Interviewer: The target is an SGNH/GDSL hydrolase family protein from a Clostridiales bacterium: MIKILFQGDSITDAGRDRQNPRHLGGEASYPLYAAEYVRRAFPDVEFDFLNLGIGGDELWQLEARWQRDCIDLSPDIVSVLIGINDTWHRVDQKREFVPDNEWGNMYACMLGEVKDKTDAKIIIIEEFLLYVPDKETAFRPDVNNKIGVTRAIARRFADAYVPADGLFAAASVKAPPTHWAADGVHPTPDGARLLGKAWAEAAAPIIKELIEKKAK

The starting nanobody, numbered sequentially along its chain, is: QVQLVESGGGSVQAGGSLRLSCAASGYTDNIAFTAWFRQAPGKGDERVAVISGRGTYKNYADSVKGRFTISQDNAKNTVYLQMNSLKPEDTALYYCASVEFSSRGFRFTNWGQGTQVTVSS

Designer: All the structures here, and the binding effects judged from them, are computed rather than measured.

Interviewer: Do the binder replacements Glu100 to Asp and Gly105 to Val, both in CDR3, weaken or strengthen binding?

Designer: They are predicted to strengthen it, and this variant becomes the working design. Gly105 only grazes the target, while valine supplies a nonpolar side chain that rests against the target's His89. Position 100 just brushes the target's Trp60 with either residue. The valine looks like the more useful replacement, though the two arrive together.

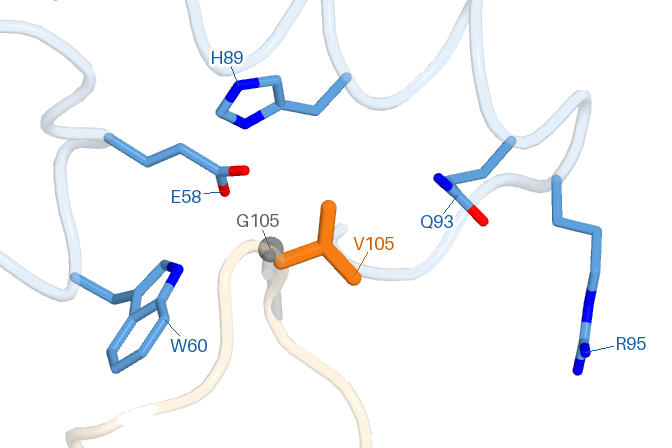
Gly105 to Val near the target's Trp60 and His89, with the old side chain gray, the new one orange and target residues blue. Here and below, any dashes link polar atoms that lie close in one sampled model; some don't hold up in repeat predictions, and the text doesn't count them.

Interviewer: Are Ser52 to Asn and Lys58 to Thr, in CDR2, likely to harm binding?

Designer: Yes, they are predicted to be very harmful. Asn52 hydrogen-bonds to the target's Glu63, which serine hardly reaches, and neither residue at 58 has a stable contact. But in CDR3, Val105 loses the target's His89 and Phe106 loses its Val98. The new bond may come at the cost of how the other loop sits.

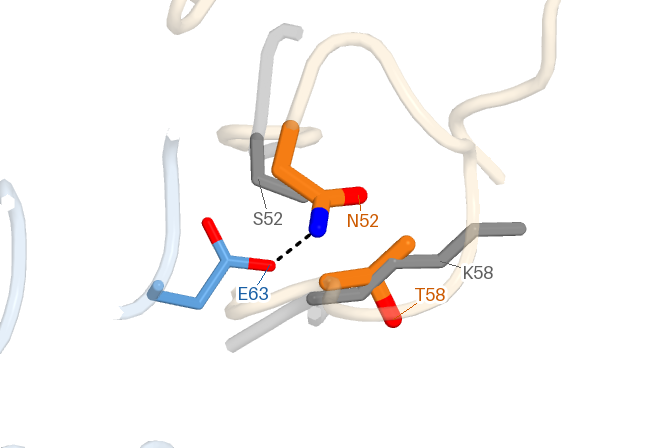
Ser52 to Asn and Lys58 to Thr, with the target's Glu63.

Interviewer: How's binding affected by Phe33 to Val in CDR1, with Tyr57 to Phe in CDR2?

Designer: Negatively, in the prediction. Phe33 lies against the target's Trp60 and Met106, and the shorter valine holds neither. Phe57 keeps tyrosine's contacts with the target's Asn105 and Met106 but drops Cys109. A few contacts form elsewhere, while those to His89 and Val98 go again. Removing an aromatic ring from a hydrophobic patch is a plausible cause.

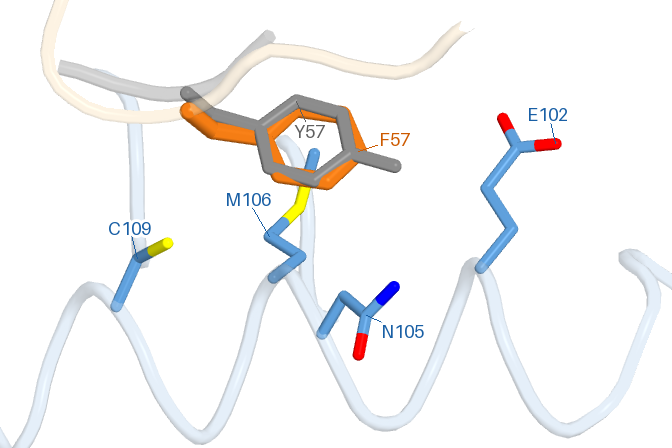
Tyr57 to Phe beside the target's Asn105, Met106 and Cys109.

Interviewer: Does the variant with Val99 to Asn and Val105 to Gly, in CDR3, represent an improvement?

Designer: No, a large predicted regression. Val99 sits against the target's Trp60, whose ring the polar asparagine scarcely meets. Gly105 gives up His89 and makes a backbone hydrogen bond to the target's Glu58. That bond apparently cannot make up for two lost nonpolar contacts.

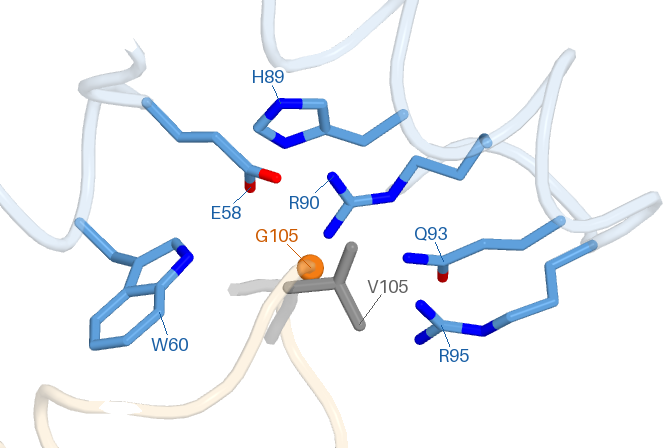
Val105 to Gly near the target's Glu58, Trp60 and His89.

Interviewer: Up, down or flat: what do Arg54 to Asp in CDR2 and Phe106 to Tyr in CDR3 do to binding?

Designer: Sharply down, as modelled, with no reliable placement on the target. Arg54 forms salt bridges with the target's Glu63 and Glu113 and hydrogen-bonds to the Glu63 backbone. Aspartate would bring a negative charge to those two acids. Tyrosine also adds a hydroxyl to the ring that lies against the target's Trp60 and Val98, but I suspect the charge reversal more.

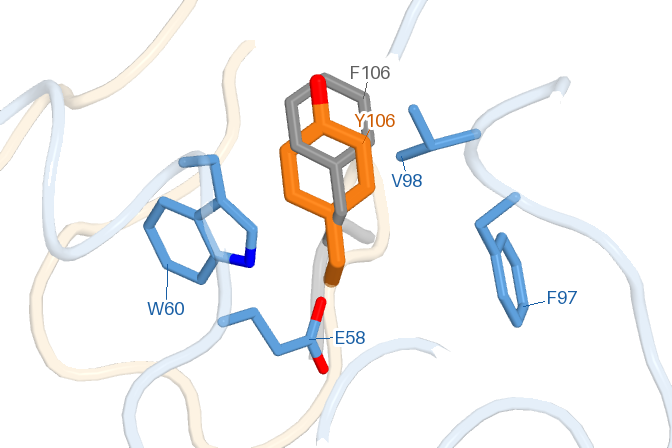
Phe106 to Tyr, laid onto the earlier design's pose, near the target's Trp60 and Val98.

Interviewer: Is this binder improved by Phe33 to Glu and Arg54 to Gly?

Designer: It appears not; predicted binding is far worse, and the pose is uncertain. Glutamate puts a charge where a ring covers the target's Trp60 and Met106, and glycine has no side chain to pair with Glu63 and Glu113. Either loss could be enough.

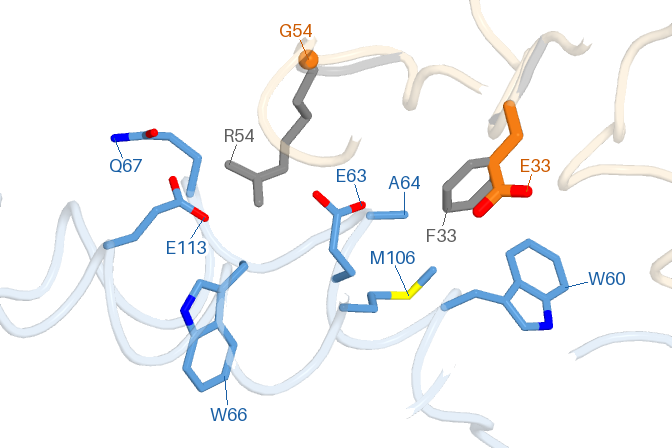
Arg54 to Gly and Phe33 to Glu, laid onto the earlier design's pose, with the target's Trp60, Glu63, Met106 and Glu113.

Interviewer: Does Ser52 to Asn, paired with Val105 to Gly, weaken or strengthen binding?

Designer: It weakens it, by the prediction. Asn52 again bonds to the target's Glu63, but Gly105 loses His89 and only skims Trp60, and the binder's Phe106 comes away from Val98. Both variants with Asn52 gain the same hydrogen bond and still fall behind the working design.

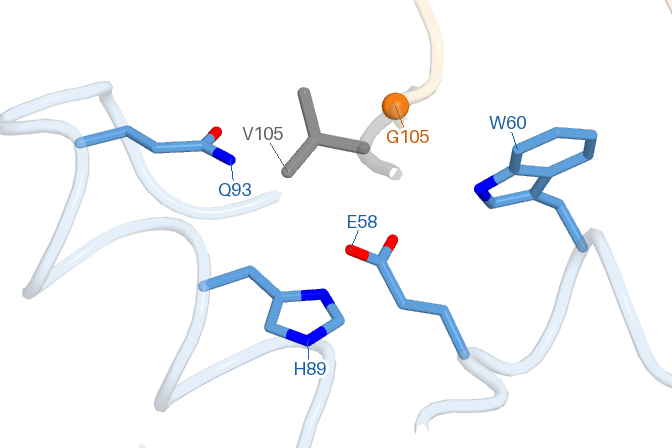
Val105 to Gly beside the target's Trp60 and His89.

Interviewer: Are Arg54 to Ala and, in CDR3, Arg104 to Met likely to be harmful?

Designer: Yes, severely so in the model, which cannot settle on a complex. Alanine cannot make Arg54's salt bridges, and methionine replaces an arginine that leans on the target's His89. The pair also removes two positive charges facing a target with several acids at this site, which may add to the damage.

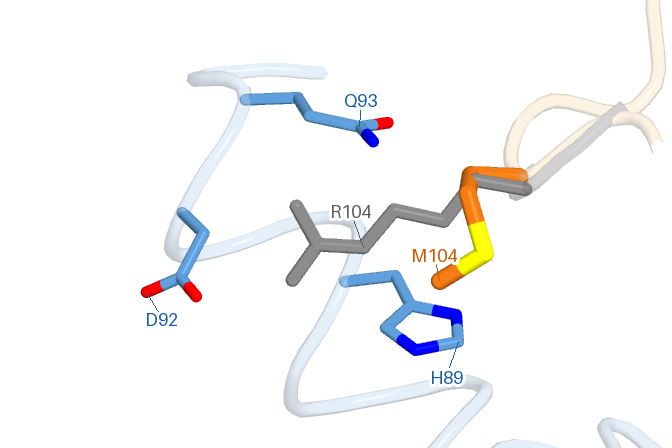
Arg104 to Met near the target's His89, Asp92 and Gln93.

Interviewer: How's binding affected by Ala32 to Pro in CDR1, with Ser52 to Arg?

Designer: Very negatively, the prediction says, and no convincing pose emerges. Ala32 fits against the target's Trp60, and proline could distort the backbone there. Arginine might seem suited to the target's Glu63, but it is far bulkier than serine, and the binder's Arg54 and Thr56 already engage that acid. Crowding is possible, though I cannot separate the two effects.

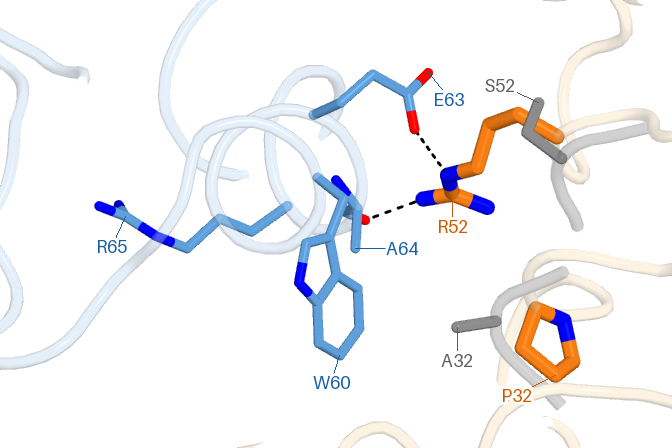
Ser52 to Arg and Ala32 to Pro, with the target's Trp60 and Glu63.

Interviewer: Is the variant with Tyr57 to Arg and, in CDR3, Arg107 to Thr an improvement?

Designer: No, a steep predicted regression, without a trustworthy pose. Tyr57 covers the target's Asn105, Met106 and Cys109, a largely nonpolar surface that may not suit a long, charged side chain. Arg107 has no lasting contact in the working design, so position 57 is the likelier cause.

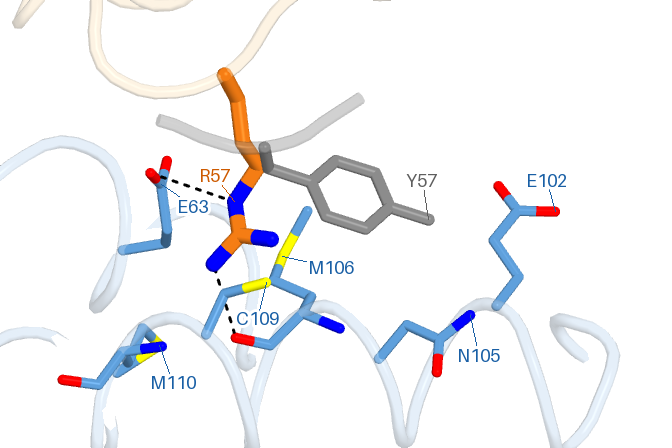
Tyr57 to Arg beside the target's Asn105, Met106 and Cys109.

Interviewer: Up, down or flat for Thr56 to Lys in CDR2, with Phe106 to Val?

Designer: Far down in the prediction, with the binder's position unresolved. Thr56 hydrogen-bonds to the target's Glu63 and nestles against Glu113. Lysine complements their charge but may be too long for that fit. Valine, meanwhile, probably cannot span the target's Trp60 and Val98 as Phe106 does.

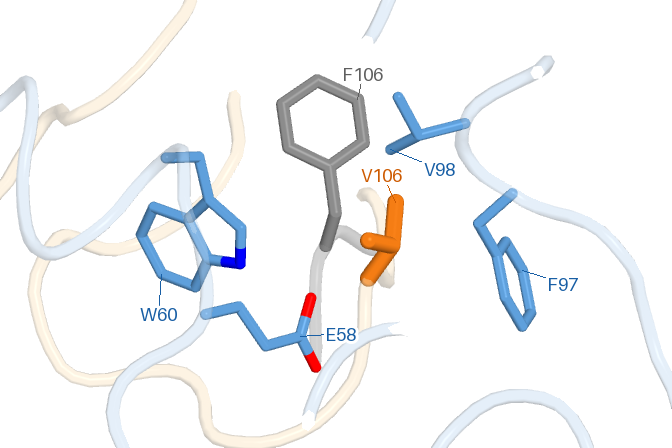
Phe106 to Val, laid onto the earlier design's pose, near the target's Trp60 and Val98.

Interviewer: Is the binder improved by Val99 to Trp and Arg104 to Thr?

Designer: It appears not; modelled binding worsens greatly, and no dependable arrangement is found. Tryptophan is hydrophobic like valine, but may be too large for the space beside the target's Trp60. Threonine has much less reach than the arginine that contacts His89.

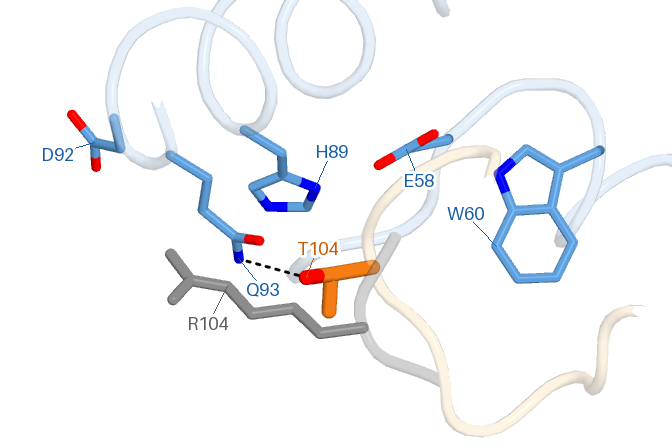
Arg104 to Thr near the target's Trp60, His89 and Gln93.

Interviewer: Do Phe101 to Val and Phe106 to Leu, in CDR3, weaken or strengthen binding?

Designer: They strengthen predicted binding, and both enter the working design. Val101 gives up phenylalanine's contact with the target's Ala64 and only brushes Trp60. Leu106 keeps Trp60, trades Val98 for Arg95 and Glu96, and forms a backbone-to-backbone hydrogen bond with Glu96. The binder's Asn59 also gains the target's Glu102, and its Phe108 gains Glu96. Smaller side chains may let the loop settle differently.

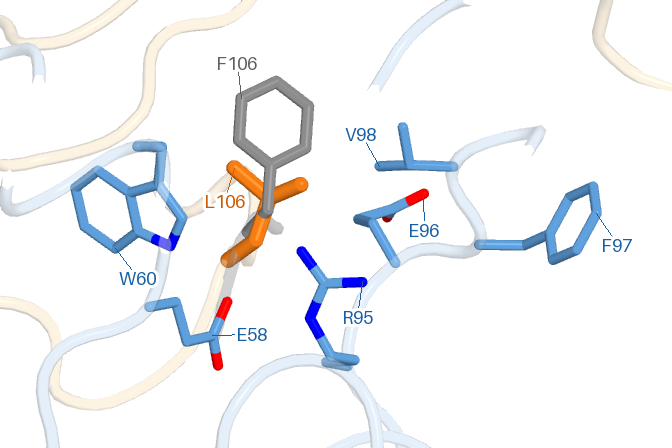
Phe106 to Leu among the target's Trp60, Arg95, Glu96 and Val98.

Interviewer: Are Thr56 to Ile and Val101 to Ala likely to be harmful?

Designer: Yes, the prediction has them harming binding. Isoleucine touches the target's Cys109 and Glu113 but lacks threonine's hydroxyl for bonding to Glu63. Ala101 hardly meets Trp60, much like valine. Elsewhere, the binder's Tyr57 loses its hydrogen bond to the Glu102 backbone, Ser103 and Val105 lose their packing, and Arg107 approaches the target's like-charged Arg95. Extra nonpolar contact seems a poor trade for the hydroxyl.

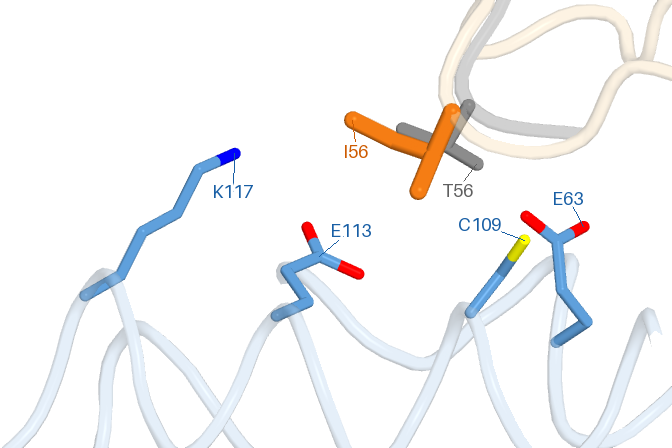
Thr56 to Ile beside the target's Glu63, Cys109 and Glu113.

Interviewer: How's binding affected by Tyr57 to Asn and Leu106 to Phe?

Designer: Positively, as computed, so this becomes the working design. Asn57 loses tyrosine's contacts with the target's Glu102 backbone and Asn105, but keeps Met106 and adds Cys109. The binder's Lys58 backbone now bonds to Asn105, while its Asn59 loses a hydrogen bond to Glu102. Phe106 returns to Trp60 and Val98, giving up Arg95 and Glu96. With these gains and losses, the contacts alone don't explain the improvement.

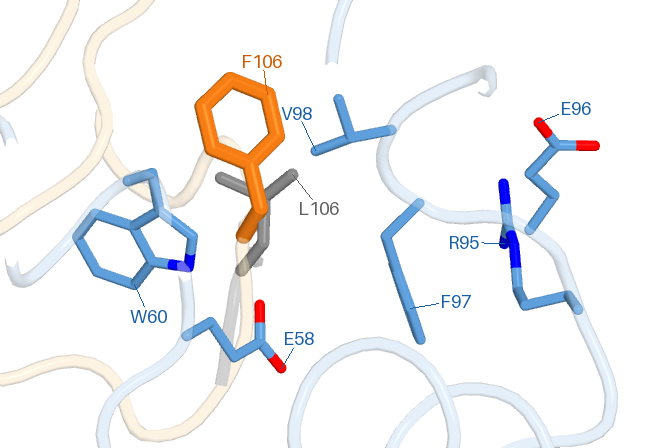
Leu106 to Phe among the target's Trp60, Arg95, Glu96 and Val98.

Interviewer: Do Arg54 to His and Phe106 to Leu represent an improvement?

Designer: No, a major predicted regression, with no credible pose. Histidine is shorter than arginine and mostly uncharged, so it is unlikely to bridge the target's Glu63 and Glu113. Leucine replaces the ring against Trp60 and Val98, but an earlier working design accommodates it, which points toward position 54.

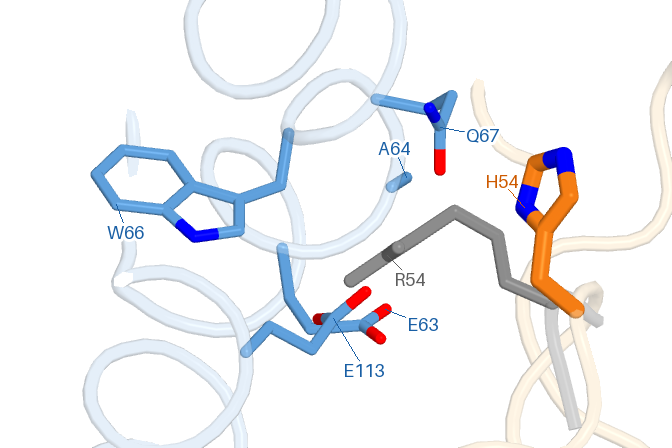
Arg54 to His, laid onto the earlier design's pose, near the target's Glu63 and Glu113.

Interviewer: Up, down or flat with Arg54 to Tyr and Arg107 to Gly?

Designer: Well down, by the model, and the placement is again in doubt. Tyrosine can donate a hydrogen bond but has no positive charge for the two glutamates. Arg107 only grazes the target's Gln93, so the lost salt bridges are the likelier explanation, though glycine could also loosen CDR3.

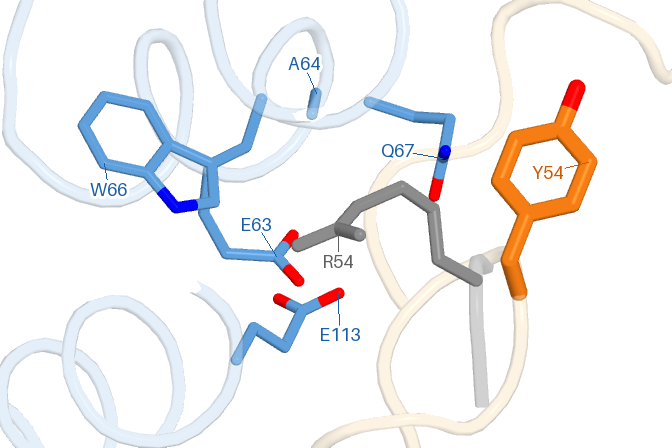
Arg54 to Tyr, laid onto the earlier design's pose, near the target's Glu63 and Glu113.

Interviewer: Which design is best overall?

Designer: The working design with Tyr57 to Asn, Glu100 to Asp, Phe101 to Val and Gly105 to Val. It is predicted to bind far better than the start, with a confidently modelled interface. Its sequence is: QVQLVESGGGSVQAGGSLRLSCAASGYTDNIAFTAWFRQAPGKGDERVAVISGRGTNKNYADSVKGRFTISQDNAKNTVYLQMNSLKPEDTALYYCASVDVSSRVFRFTNWGQGTQVTVSS

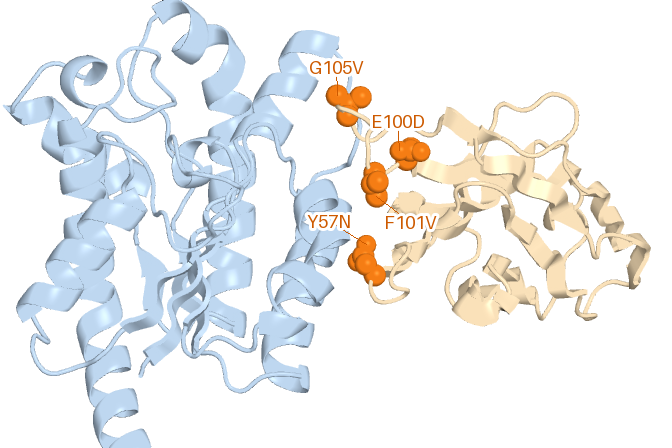
The whole final complex, with the target pale blue, the binder pale orange and side chains that differ from the start as orange spheres.

Interviewer: What does this target want from a binder?

Designer: The predictions favor nonpolar side chains around the target's Trp60: a small Ala32, an aromatic Phe33 that also reaches Met106, a compact Val99, and phenylalanine or leucine at 106. They favor Val105 against the target's His89, and valine is enough at 101.

The target's Glu63 and Glu113 appear to want the long, positive Arg54, supported by the hydroxyl of Thr56. Every variant lacking Arg54 loses a reliable pose, although each carries a second replacement. Nearby, an uncharged asparagine or tyrosine at 57 covers the target's Met106, the binder's Lys58 backbone and Asn59 bond to Asn105, and framework Arg47 pairs with Glu102.

With the caution that all replacements come in pairs, the predictions argue against enlarging Ser52, putting charge at 33 or 57, making 99 polar or bulky, or giving up Arg104. They also discourage gaining one hydrogen bond at the expense of packing elsewhere.